Q: How can a binder grip a site where leucines, alanines and glycines lie among charged side chains? The target is a cyclic nucleotide-binding domain-containing protein from Comamonadaceae.

Target sequence: MSEKLLGLALAFAHPIDPETPANALTDAQWAALAGYLVQIPLVEAEILFQRRRQERSLYFIETGRVHIHYENDKGAIRAALVSAGSLFGEASFLGNLPRQATAQVAAAGRAWQLSRLKFTELYTRQPDLALQIIQLAGTTLAQRARNARRRPAIA

Starting 67-residue minibinder: DEDEEDEEEREEELRYYELALISFIAFLLRLRKEHKPSSSSRKKINMIIAYFRRLARELMELIEEDD

Backbone model:
């Protein structure tokens, strides 16, 4: 049980996306997160959340790939890929804002969901770990903002 | 005309990032005030706030750059 997130921890130690921040969590910290995350199967083509919806969970990808996309006013599709060892949903999670893009599974696999409610429980019980998650999410947001040409859409 | 639209979309995206960071800083300030964290947790909260304030300034600079 303490090793429930071993696959996720390994993915974040060896992220596929070159712009992913360095892994900020220890193996012990990943193990402590196990009680706060919900496993989400990534089924190809399934929509995880839609643009403009009030859904604010943070997602961690163990295996598979997710497209973050939207259609602009001219009908052109703007899209970015998020792969194993990366998180997504950070902007809406941090900002308490509606989604700015749709997240759709591009390749099957496994992800883990941290809801805002579970995050509140995490902060109450393990504040230092909650702060590490916040720092990871914010660093990811900043790195994506700096590379906006490579990631035209965010969630 | 396509370069103009790309710039508008980039600017809108960066403003969304900025709003997210500002809301997050406000959340951290409330957390610090309401939960009276330990000395080590307070130090970490302060470091994260300073880091995100710097990121927000960097985003404002990106919005002003023409690239």
């Amino acid at each position: 049980m303490s090793e429930k997130l071993l696959g996720l921890a390994l993915a974040f130690a060896h992220p596929i996306d070159p712009e992913t921040p360095a892994n900020a969590l220890t193996d012990a910290q990943w193990a402590a997160l196990a009680g706060y995350l919900v496993q989400i199967p990534l089924v190809e083509a399934e929509i995880l959340f839609q643009r403009r919806r009030q859904e604010r969970s943070l997602y961690f990808i163990e295996t598979g790939r997710v497209h973050i996309h939207y259609e602009n006013d001219k009908g052109a599709i703007r899209a970015a890929l998020v792969s194993a060892g990366s998180l997504f949903g950070e902007a809406s999670f941090l900002g308490n804002l509606p989604r700015q893009a749709t997240a759709q599974v591009a390749a099957a696999g496994r992800a883990w969901q941290l809801s805002r409610l579970k995050f509140t429980e995490l902060y109450t019980r393990q504040p230092d770990l909650a702060l590490q998650i916040i720092q990871l999410a914010g660093t990811t947001l900043a790195q994506r903002a700096r590379n906006a040409r490579r990631r035209p859409a965010i969630a | 005309d396509e370069d103009e639209e790309d710039e508008e979309e980039r600017e809108e995206e960066l403003r969304y990032y900025e709003l997210a960071l500002i809301s997050f800083i406000a959340f951290l300030l409330r957390l610090r005030k309401e939960h009276k964290p330990s000395s080590s947790s307070r130090k970490k909260i302060n470091m994260i706030i300073a880091y995100f304030r710097r990121l927000a300034r960097e985003l404002m600079e990106l919005i002003e750059e023409d690239d």

A: It has to cover nonpolar surface while leaving polar groups access to water or a partner. Here two binder helices lie against a largely helical site. All structures and binding effects are model predictions, with nothing measured.

Q: Each trial changes the binder and is compared with the parent sequence, the best so far. What is the effect of L28M/E58W?

A: Predicted binding is essentially unaltered, so the parent stays. In the first helix, L28 rests on target I134, which methionine only grazes. In the second, E58 trades a salt bridge with target R146 for tryptophan packing against A145 and R146. Losses and gains may cancel.

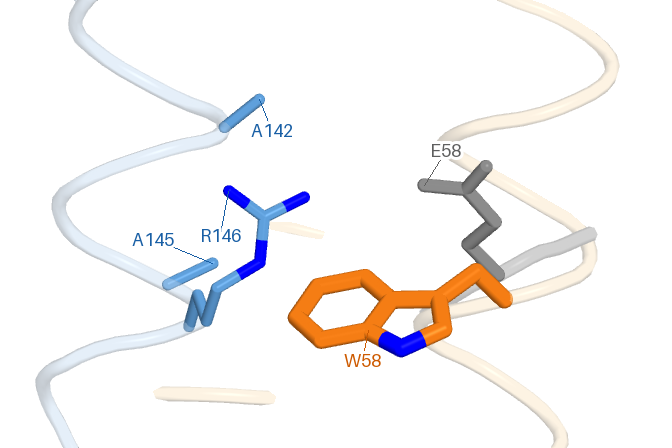
E58W beside target A142, A145 and R146, with the old side chain gray, the new one orange and target residues blue. Dashes in these pictures mark polar contacts in a single prediction; some don't hold up in repeat predictions, and the text doesn't count them.

Q: How does F27L change affinity?

A: It probably raises it, and the change is kept. In the first helix, phenylalanine meets target F119, whereas leucine meets L94. Nearby, binder F24 shifts from target I134 to A137. The smaller side chain may let the helix settle better on this nonpolar patch.

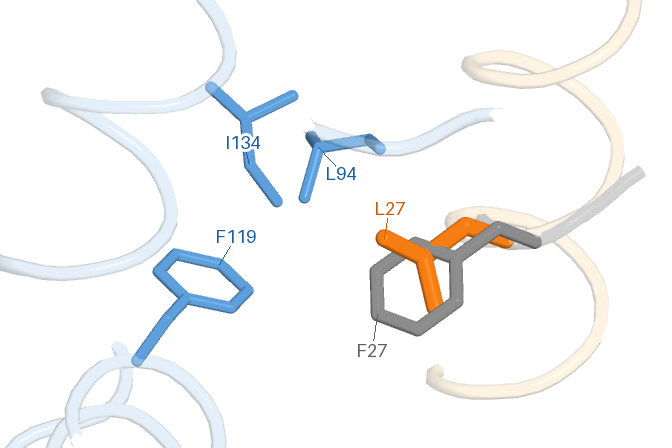
F27L with target L94, F119 and I134.

Q: Up, down or flat after L21K/F24T?

A: Sharply down, by prediction, so both are dropped. These first-helix residues cover target L94, A137, G138 and L141. Lysine makes no lasting contact, and threonine merely brushes L94 and I134. Losing nonpolar cover is a likely cause, though the blame cannot be divided.

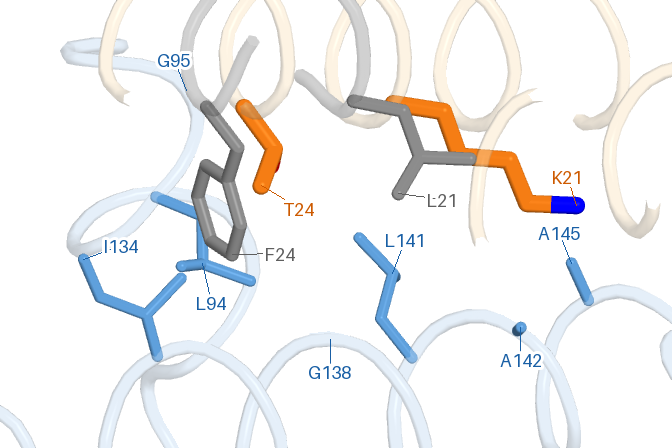
F24T and L21K with target L94, I134, G138 and L141.

Q: Does F24Y/K44R bind more tightly than the parent?

A: Yes, in the model, and both carry forward. Tyrosine keeps the ring's packing on target L94, A137 and G138 and adds a hydrogen bond to the E90 backbone. In the second helix, arginine still lies on target L131 and gains hydrogen bonds to Q132 and the D128 backbone. Either change, or both, could be responsible.

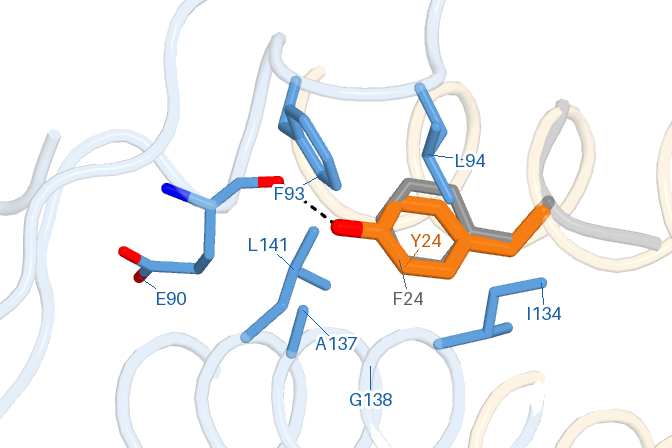
F24Y with target E90, L94, A137 and G138.

Q: What effect does I48M have?

A: Predicted binding suffers, and isoleucine stays. This second-helix residue packs against target Q135, and methionine reaches I134 too. However, binder E9 and E13 lose hydrogen bonds to target Y70. A flexible, unbranched chain may seat the helix less well despite its reach.

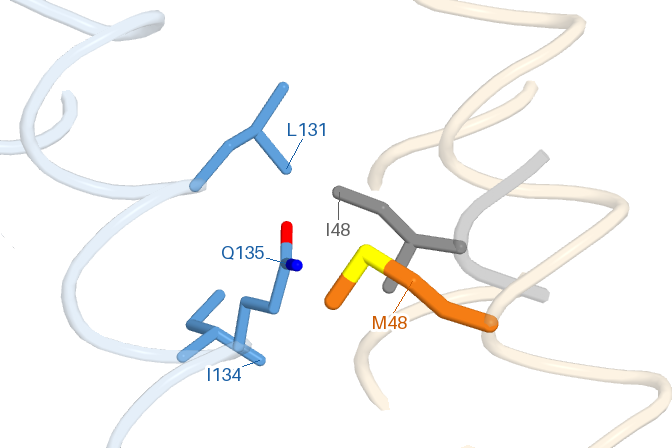
I48M with target L131, I134 and Q135.

Q: How does L62T affect affinity?

A: It probably leaves it unchanged, and is not adopted. Late in the second helix, leucine lies against target R146 and R149, while threonine scarcely reaches R149. That packing appears to contribute little.

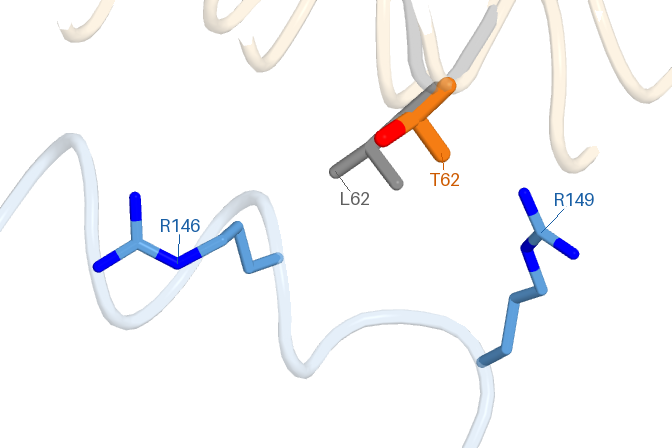
L62T with target R146 and R149.

Q: Which way does binding go with L28K?

A: Far down, as computed, so leucine remains. Leucine sits on target I134, but the lysine variant yields no reliable bound structure, so its contacts are unknown. Methionine was tolerated here alongside E58W, suggesting that the trouble is a charge against a nonpolar patch.

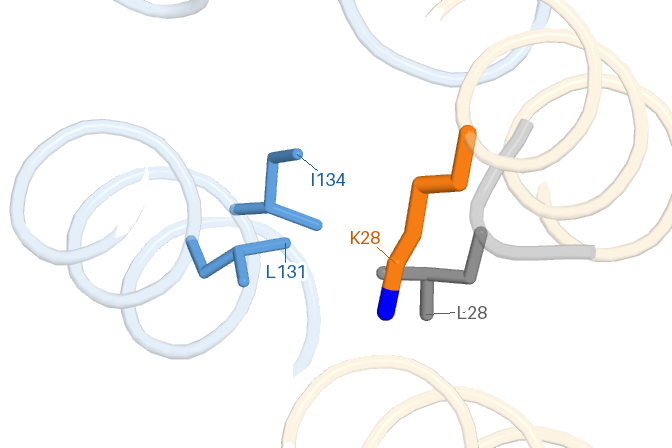
L28K with target L131 and I134.

Q: Does I48N bind more tightly than the parent?

A: No, it is predicted to bind much less tightly and is discarded. Asparagine hardly meets target Q135, where isoleucine packed, and binder R44 loses its bond to the target's D128 backbone. Taken with methionine, this suggests that both isoleucine's shape and its nonpolar character matter.

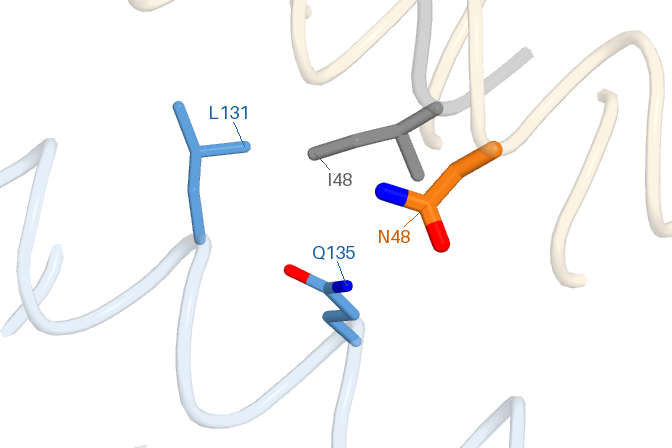
I48N with target L131 and Q135.

Q: What does D67S do to binding?

A: Computed binding is about the same, and the parent stands. The binder's terminal aspartate only skims target R150, and serine has no persistent contact. A loose chain end probably offers little either way.

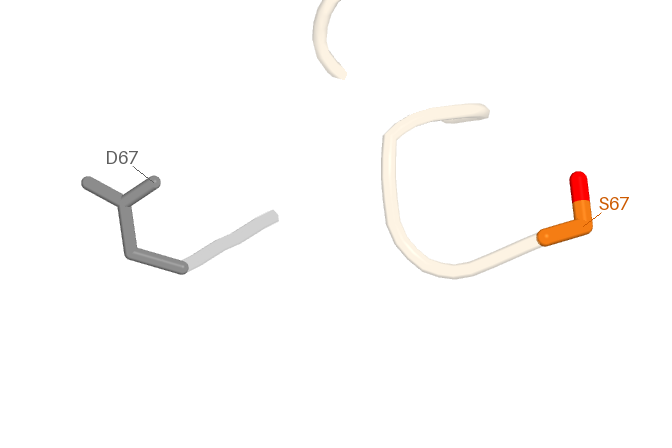
D67S, with the old binder laid onto the new pose and no target residue close enough to draw.

Q: How does F52W change affinity?

A: It probably lowers it greatly, so phenylalanine stays. From the second helix, F52 packs on target I134, Q135 and G138, and tryptophan holds none of these. Binder E9 also loses its links to target Y70 and R78. Glycine lets a ring approach the target helix closely, but the larger ring seems not to fit.

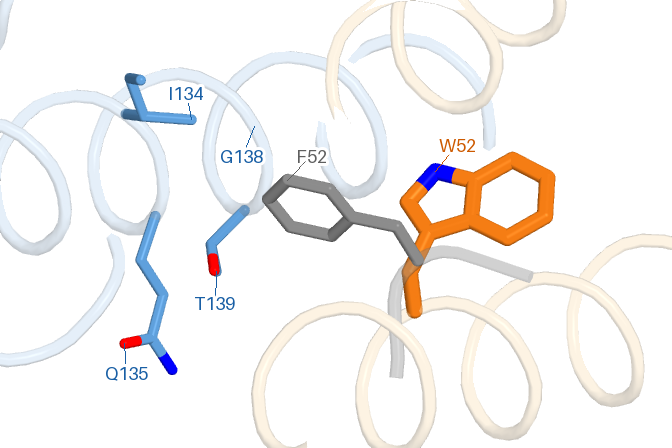
F52W with target I134, Q135 and G138.

Q: Up, down or flat for P37F?

A: Up, the model predicts, and this becomes the parent. Proline, in the loop between the binder's helices, has no stable hold on the target. Phenylalanine lies against target P127, D128 and L131. The added packing plausibly outweighs the hydrogen bonds lost from binder H35 to target Y123 and from binder R44 to the D128 backbone.

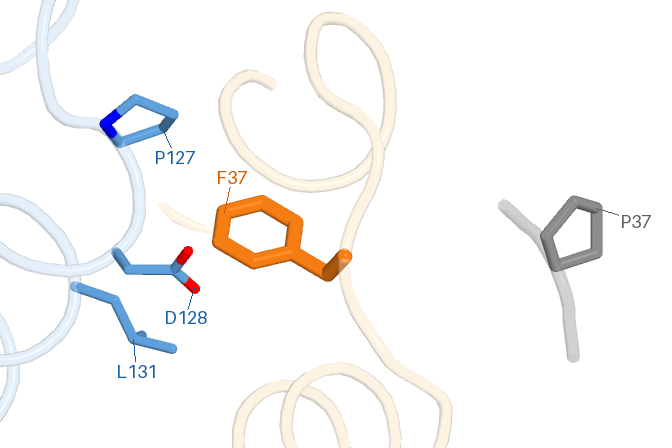
P37F with target P127, D128 and L131, the old binder laid onto the new pose.

Q: Does E13R/Y24W bind more tightly than the parent?

A: No, its predicted binding is far weaker, and neither change is kept. In the first helix, arginine touches target A148 just as glutamate did. Tryptophan retains tyrosine's packing and its bond to the target's E90 backbone, but binder L27 loses target F119 and Y123. Ring bulk or charge reversal could be at fault, and this trial cannot separate them.

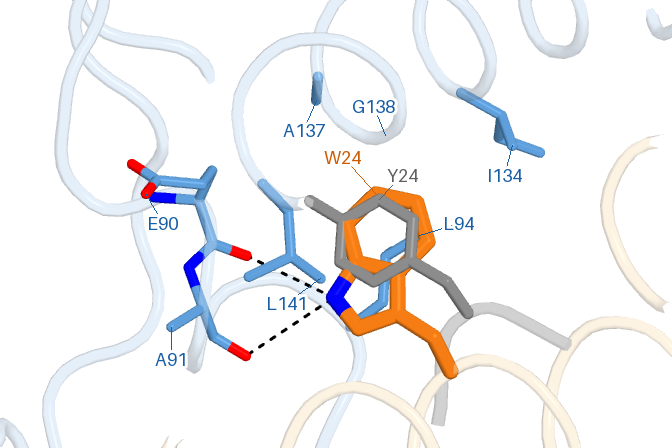
Y24W with target E90, L94, I134, A137, G138 and L141.

Q: How would you characterise the effect of S23E?

A: Neutral in the prediction, so serine stays. It lightly contacts target L94 and G95 from the first helix, while glutamate packs on G95. The acid gains no salt bridge, which may explain why the closer contact brings no benefit.

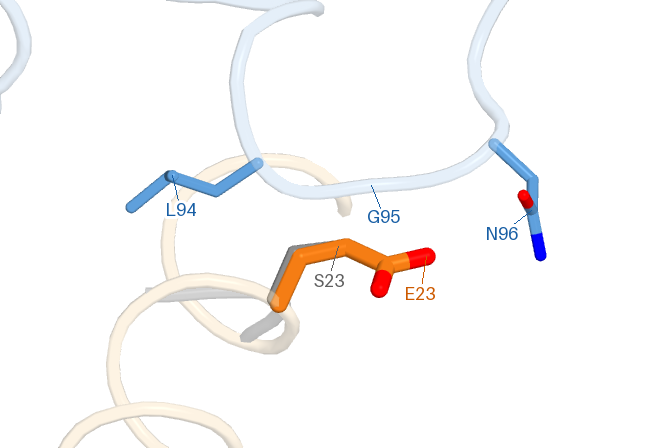
S23E with target L94, G95 and N96.

Q: How does R10K alter affinity?

A: It probably makes little difference, and arginine is retained. Early in the first helix, R10 hydrogen-bonds to the backbone of target R149, and lysine bonds to that of A148 and R151 instead. Either long, positive side chain seems able to serve.

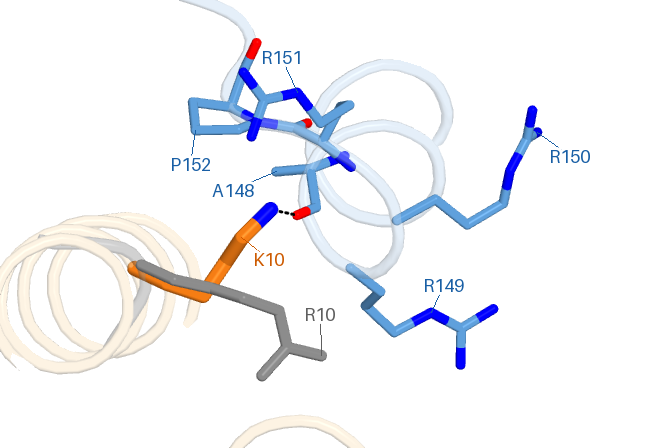
R10K with target A148, R149 and R151.

Q: Where does binding go after D6E/K36S?

A: The prediction is flat, leaving the parent in place. Near the binder's start, D6 forms a salt bridge with target K74, which glutamate barely reaches, though binder E2 now contacts it. Loop position 36 engages the target with neither side chain. The bridge appears dispensable, perhaps because other acidic binder residues are nearby.

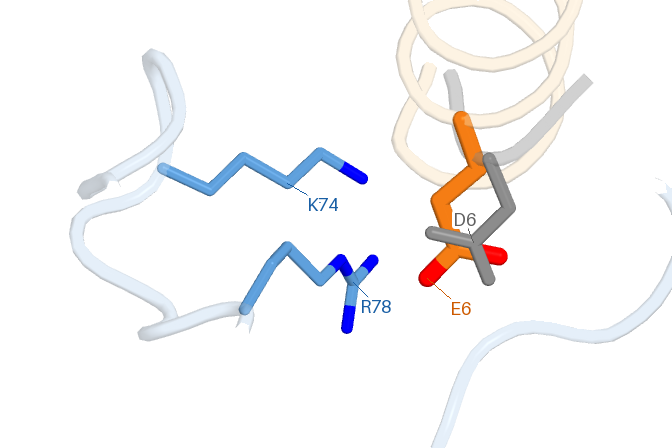
D6E with target K74 and R78.

Q: Does Y24W alone bind more tightly than the parent?

A: No, much less tightly by prediction, so tyrosine stays. Tryptophan still covers target L94, I134, A137, G138 and L141, but lacks the bond to E90. Binder L27 loses target F119, Y123 and I134. The earlier tryptophan variant kept the E90 bond and also fared badly, so the likelier shared cause is a bulky ring displacing the neighbouring packing.

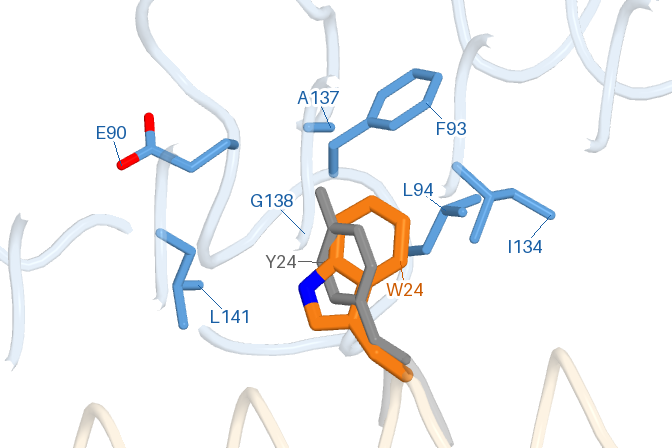
Y24W with target E90, F93, L94, I134, A137, G138 and L141.

Q: Which design comes out best overall?

A: The one carrying F24Y/F27L/P37F/K44R. It is predicted to bind far better than the start, and its interface is modelled with confidence.

Its sequence: DEDEEDEEEREEELRYYELALISYIALLLRLRKEHKFSSSSRKRINMIIAYFRRLARELMELIEEDD

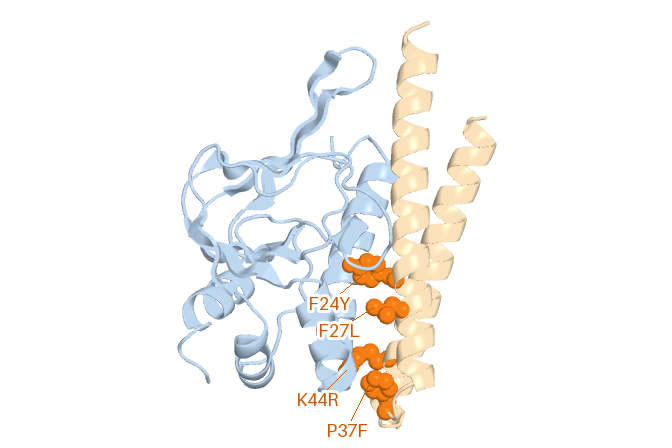
The whole final complex, with the target pale blue, the binder pale orange and side chains that differ from the start as orange spheres.

Q: What does this target want from a binder?

A: The predictions favor a closely fitted nonpolar core. Binder Y24 covers target L94 and the helix face from I134 to L141, and bonds to the E90 backbone. Around it, they favor leucine at binder position 27, nonpolar side chains at 21 and 28, isoleucine at 48 and phenylalanine at 52. Phenylalanine at 37 extends the packing to target P127 and L131. Arginine at 44 supplies a hydrogen bond, though its own benefit is never isolated.

Binder positions 6, 10, 23, 36, 58, 62 and 67 look tolerant of the changes tried. The predictions argue against tryptophan at 24 or 52, lysine at 28, methionine or asparagine at 48, and making 21 and 24 polar together.